Side chains at the interface of a nanobody and a DUF3247 protein

The target was a DUF3247 family protein from Lysobacter, possibly one domain of it, and the binder was a 112-residue nanobody.

Target sequence: MTQLADRVHTDPAEIRRLSLLIERLPDEGLVDIVLVDGSRQVGVVATRPSLQTFLDAQGNEGANAVLRLEDIRGGDRVAYLWLDEILKVCPLQSDEREFVRPSARRKPTGN

Starting design: EVQLVESGGGLVQAGGSLRLSCVASGITLSEHAIAWYRQPPGNERDWVATIRSGPPFPADSVKGRFTVSRDNAKNTLYLQMNSLEPEDTATYYCWDLLDSIWGQGTLVTVSS

Residues are numbered sequentially along each chain, not by an antibody scheme. All structures and outcomes here came from computer prediction, not from experiment.

The starting design used both framework and loops. Binder Y37 and T50 hydrogen-bonded to the backbone of target D37 and V36, respectively, with binder W47 lying against both. In CDR2, R52 rested on target R17 despite their like charges, S53 hydrogen-bonded to target E14, and F57 sat among target R7, V36, D84 and E85. Binder A33 and L97 met target L87, binder L98 met target K88, and binder W95 and W102 reached the target's tail around P108. Each new design was built on and compared with the template, meaning the best design so far.

Design 1. In F57P+S100N, the binder's CDR2 phenylalanine had contacted target R7, V36, D84 and E85, while its CDR3 serine had only grazed target P108, T109 and N111. The pair was predicted to destabilize the complex greatly, and no reliable pose emerged. Losing the broad aromatic ring seemed the likelier cause, although the substitutions were not separated.

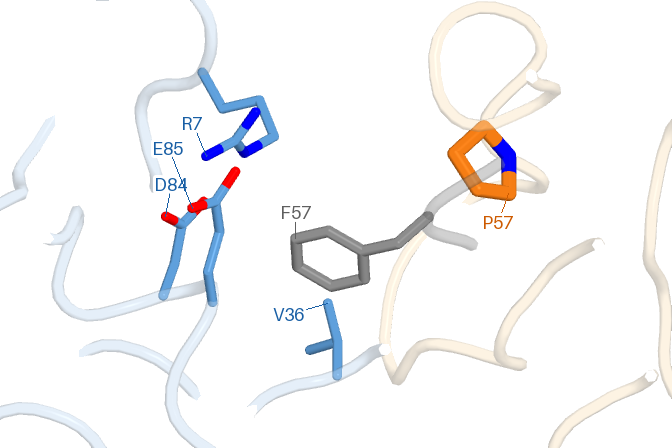
F57P overlaid on the template's pose by target R7, V36, D84 and E85, with the old side chain gray, the new one orange and target residues blue. These views use one predicted model apiece and draw its polar contacts as dashes; only those that persist from model to model count as bonds in the text.

Design 2. F57Q changed only the ring that lay among target R7, V36, D84 and E85. By the model, this design was far less likely to bind, and its placement was uncertain. Glutamine can hydrogen-bond to charged neighbors, but it probably could not replace a flat, nonpolar face against target V36.

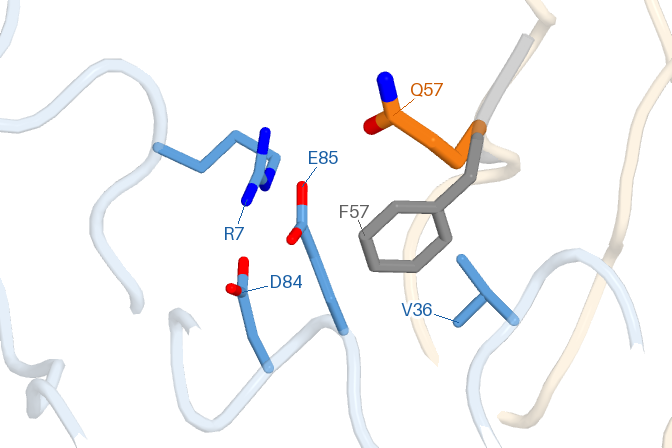
F57Q overlaid on the template's pose, with target R7, V36, D84 and E85.

Design 3. D99N neutralized a CDR3 aspartate that had no lasting contact with the target. The calculation showed essentially no preference, so the template stayed. N99 also found no partner, while the pose shifted and binder W95 left target P108. Neither the charge nor that contact appeared to matter much.

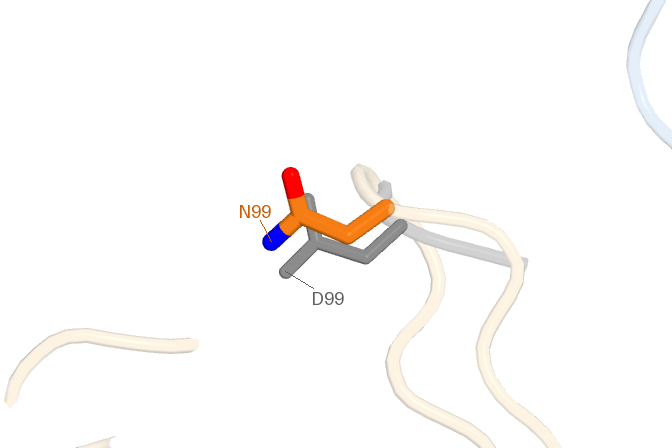
D99N, with no target residue near enough to be drawn.

Design 4. T50M replaced the CDR2 threonine that lay against target V36 and hydrogen-bonded to its backbone. The calculation strongly disfavored it and gave no trustworthy pose. Methionine is longer and has no hydroxyl, so it may have crowded the site while giving up the hydrogen bond.

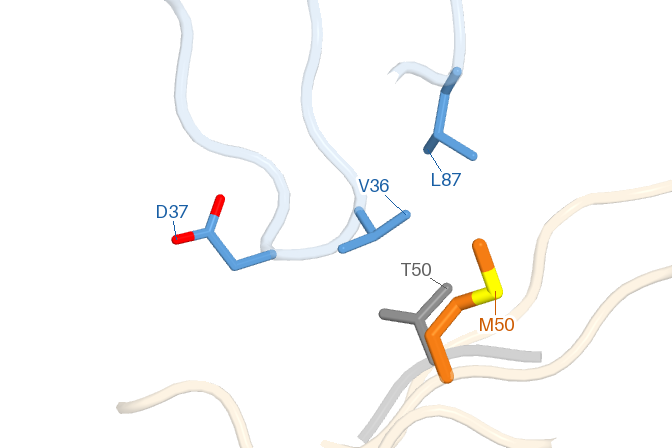
T50M overlaid on the template's pose, with target V36, D37 and L87.

Design 5. S53A removed the CDR2 hydroxyl that bonded to E14 on a target helix. The result was about as good a predicted binder as the template, which was retained. A53 merely brushed target D11 and E14. The hydrogen bond was apparently worth little, as is common where water can take its place.

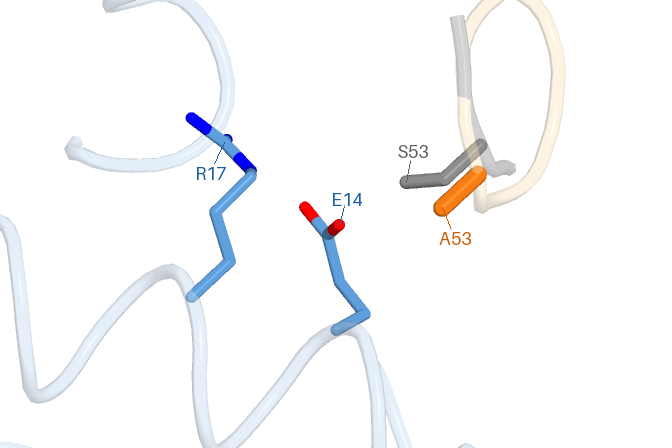
S53A beside target E14 and R17.

Design 6. T50D put an acid in place of the threonine that touched target V36 and bonded to its backbone. The modelled interface deteriorated severely, leaving no dependable pose. A carboxylate is costly to bury and could have been repelled by target D37. Together with methionine, this suggested a need for a small, uncharged hydrogen-bonding residue.

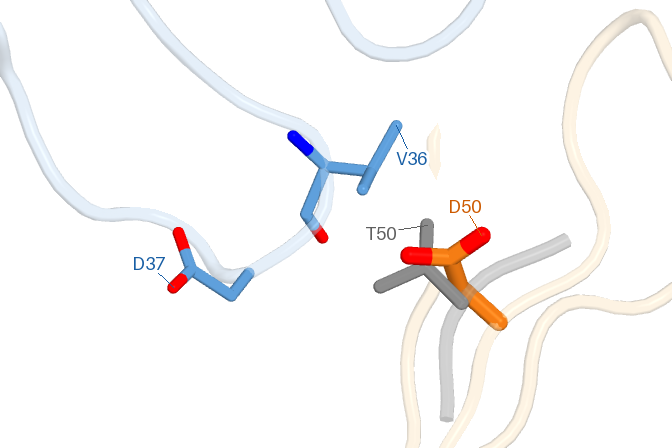
T50D overlaid on the template's pose, with target V36 and D37.

Design 7. F57R exchanged the ring contacting target R7, V36, D84 and E85 for a positive side chain. This was a much poorer predicted binder, which the model could not place with confidence. Arginine might have paired with the acids, but would also have faced target R7. Like proline and glutamine, it lacked the aromatic surface this site seemed to need.

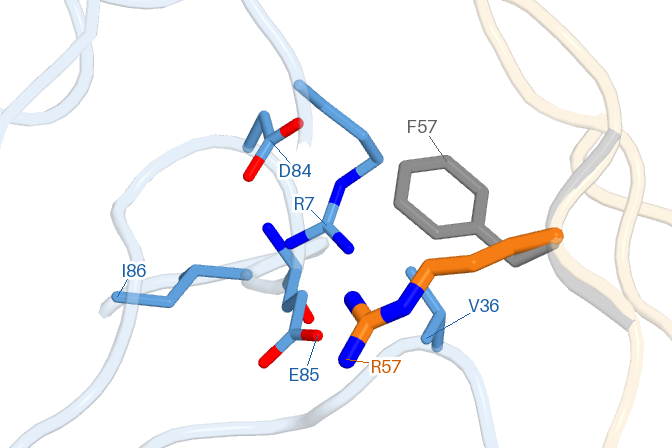
F57R overlaid on the template's pose, with target R7, V36, D84, E85 and I86.

Design 8. P55I replaced a CDR2 proline that made no persistent target contact. The modelled interface improved greatly, and this design became the template. I55 settled against target E14 as the pose shifted. Binder R52 gained a hydrogen bond to the backbone of target D84 and contact with target L87, and binder L97 reached target V36. Meanwhile binder S53 lost its bond to target E14, and binder W95 and W102 left target P108 and T109, respectively. Isoleucine probably both added nonpolar surface and freed the loop to seat R52 better.

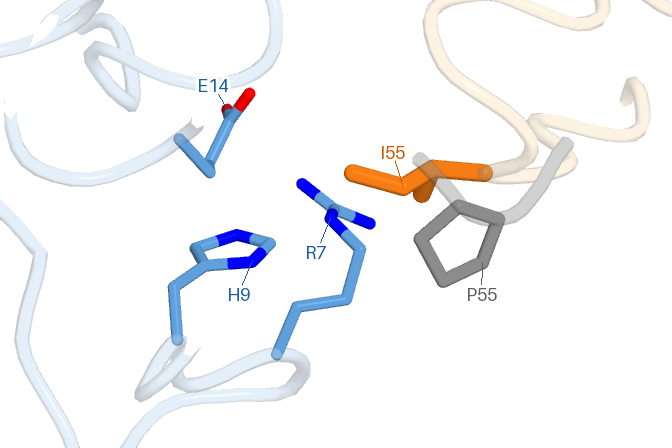
P55I near target R7, H9 and E14.

Design 9. L98D placed an acid in CDR3 where leucine had rested on target L87 and K88. The substitution was predicted to stabilize the complex and was carried forward. D98 held no steady contact, even with target K88, so a salt bridge could not be credited. Elsewhere, binder I55 gained target H9 and binder L97 lost target V36. A slight reseating of CDR2 may have helped, but the contacts did not clearly explain the gain.

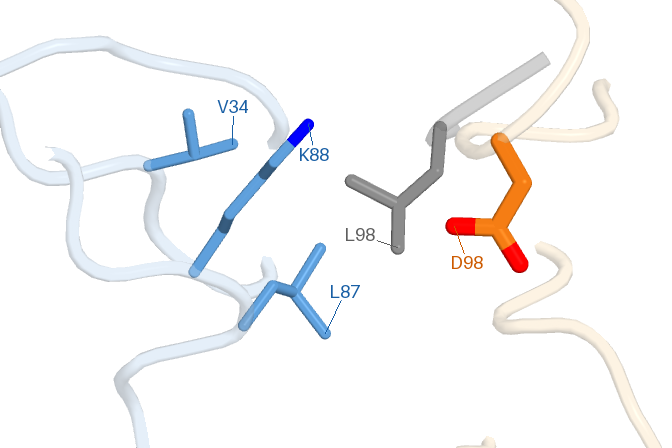
L98D near target V34, L87 and K88.

Design 10. S53V altered a CDR2 serine that by now only skimmed target E14 and R17. The calculation disfavored it by a wide margin. V53 had no stable target contact, and so little was lost that contacts could not account for the result. Since alanine had been tolerated on the earlier template, valine's branched bulk may have disturbed the loop.

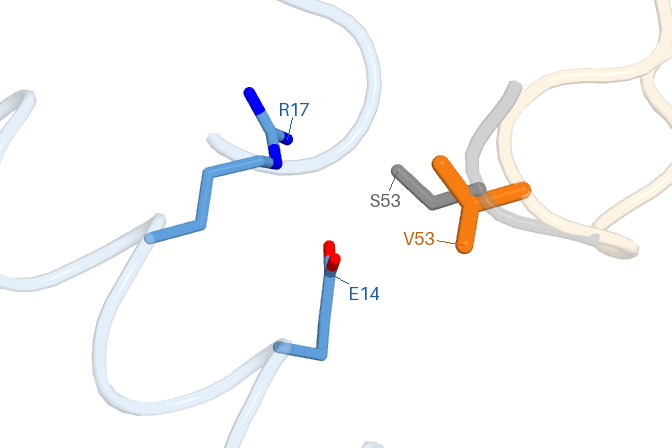
S53V beside target E14 and R17.

Design 11. L97I+S100N changed CDR3, where the leucine had contacted target L87 and the serine had no regular partner. By the model, this design was more likely to bind, and it became the template. In a shifted pose, I97 touched target G38 as well as L87, binder W95 also reached target G38, and N100 grazed target S103. Glycine leaves the backbone open to close packing, which isoleucine's shape may have suited, but neither substitution was tested alone. S100N had also been in design 1, which pointed further toward F57P as the problem there.

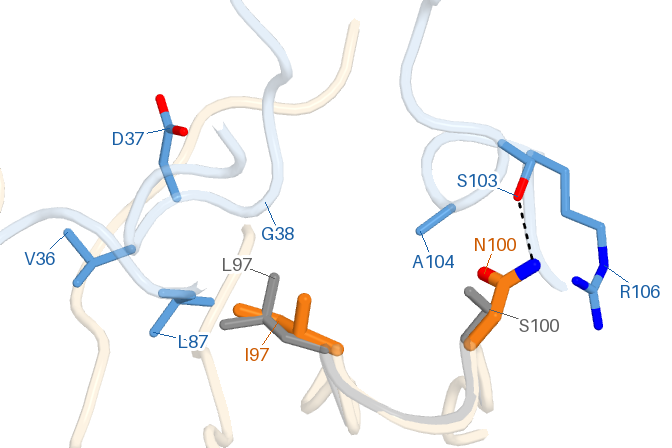
L97I+S100N, with the old binder overlaid on the new pose, near target G38, L87 and S103.

Design 12. R52Y+I97R replaced two well-connected binder residues. R52 had formed a salt bridge with target E14, bonded to the backbone of target D84 and lain against target R17 and L87, while I97 had covered target G38 and L87. The pair was predicted to be strongly destabilizing, and no credible pose remained. Tyrosine could not supply the salt bridge, and arginine brought charge to a nonpolar patch, so either could have been responsible.

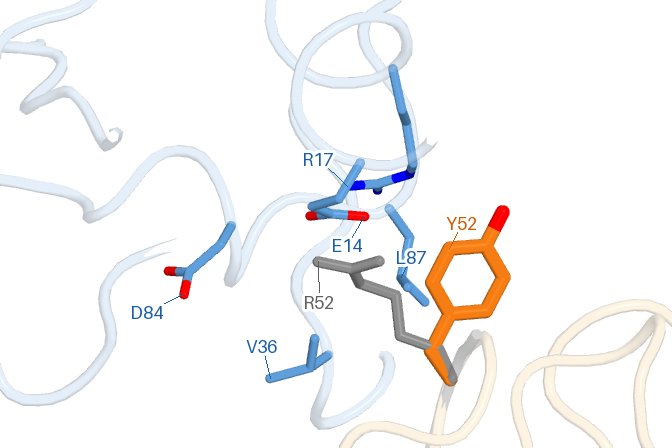
R52Y overlaid on the template's pose, with target E14, R17, D84 and L87.

Design 13. R52K+I55L made conservative changes to the arginine bridging target E14 and D84 and the isoleucine touching target H9 and E14. The modelled interface deteriorated sharply, and the pose moved. K52 stayed against target R17 and L87, keeping the like-charge encounter but losing both the salt bridge and the backbone bond. L55 kept target E14 but lost H9. Lysine probably could not span partners as arginine's forked tip did, though leucine may have shared the blame.

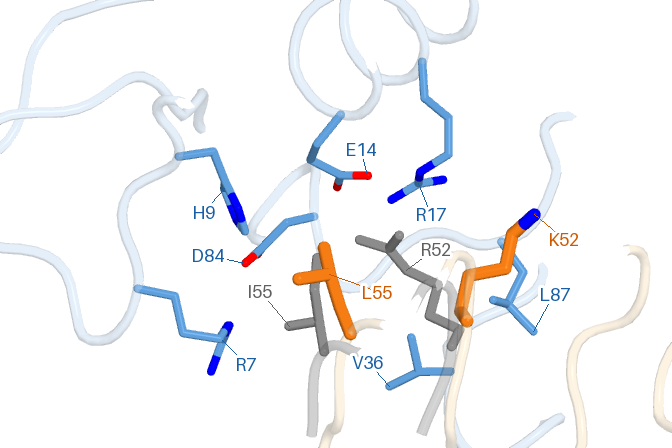
R52K+I55L near target H9, E14, R17, D84 and L87.

Design 14. I97Q changed only the CDR3 isoleucine that covered target G38 and L87. It gave a far poorer predicted binder with no convincing pose. With leucine and isoleucine accommodated here, and the glutamine and arginine designs both disfavored, the patch appeared to require a hydrophobic partner.

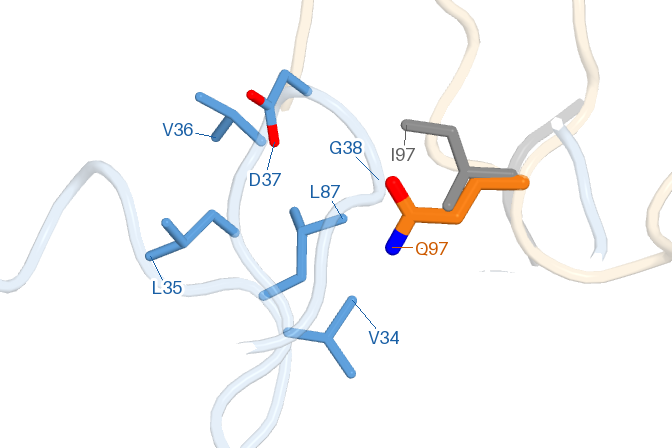
I97Q overlaid on the template's pose, with target V36, G38 and L87.

Design 15. P56L+W95R replaced a CDR2 proline with no sustained target contact and a CDR3 tryptophan resting on target G38. The model judged binding much less likely, and the nanobody took a different pose. R95 hydrogen-bonded to the backbone of target G38, while L56 found no partner. The new bond apparently did not make up for losing the large ring, the proline's hold on the loop, or both.

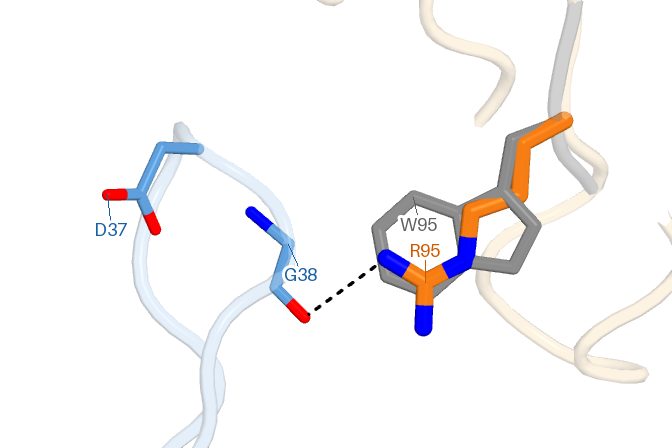
W95R, with the old binder overlaid on the new pose, beside target D37 and G38.

Design 16. I55V+N100Q shortened the binder residue touching target H9 and E14 and lengthened the one grazing target S103. The combination was heavily disfavored by the calculation. In a shifted pose, V55 kept target H9 but lost E14, Q100 had no lasting contact, and binder W47 left target V36. Valine, like leucine, may have been unable to cover what isoleucine did, although each came with a second substitution.

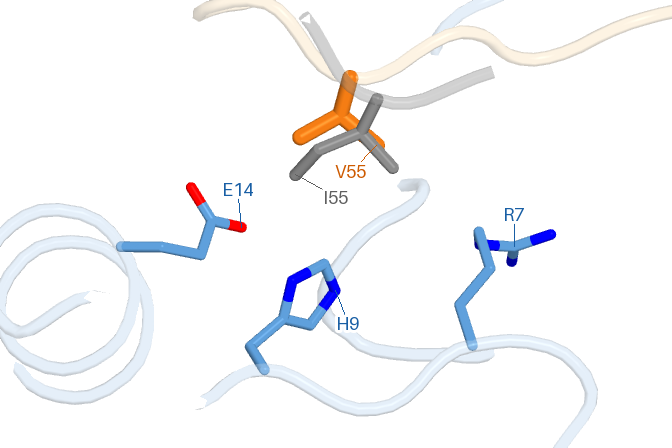
I55V near target R7, H9 and E14.

The best design overall was design 11, carrying P55I+L97I+L98D+S100N. It was a far better predicted binder than the start, and its interface was modelled with confidence. Binder framework residues R45 and Y93 now met target K107 and P108, respectively.

Final design: EVQLVESGGGLVQAGGSLRLSCVASGITLSEHAIAWYRQPPGNERDWVATIRSGIPFPADSVKGRFTVSRDNAKNTLYLQMNSLEPEDTATYYCWDIDDNIWGQGTLVTVSS

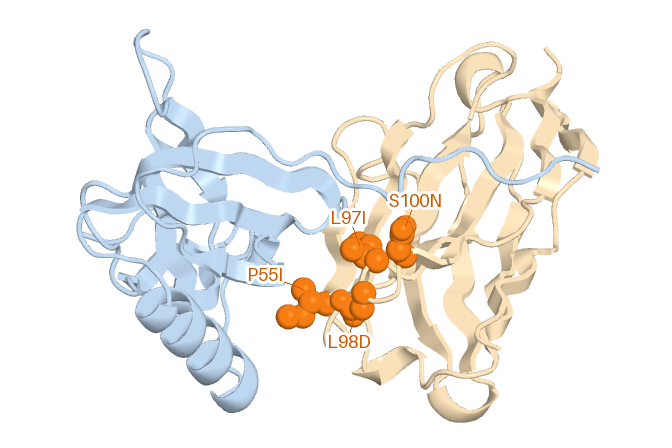
The final complex, with the target pale blue, the binder pale orange and side chains that differ from the start as orange spheres.

For this target, the predictions favored close cover of target V36, D37, G38 and L87. On the binder, that meant an aromatic ring at 57, a small hydroxyl-bearing residue at 50 and a branched hydrophobic residue at 97, supported by A33, Y37, W47 and W95. Around target H9, E14 and D84, they favored isoleucine at binder position 55 and, less certainly, arginine at 52. Aspartate was preferred to leucine at binder position 98, while the charge at 99 mattered little. The calculations argued against polar or charged replacements at 57 and 97, a long or acidic side chain at 50, and branched bulk at 53.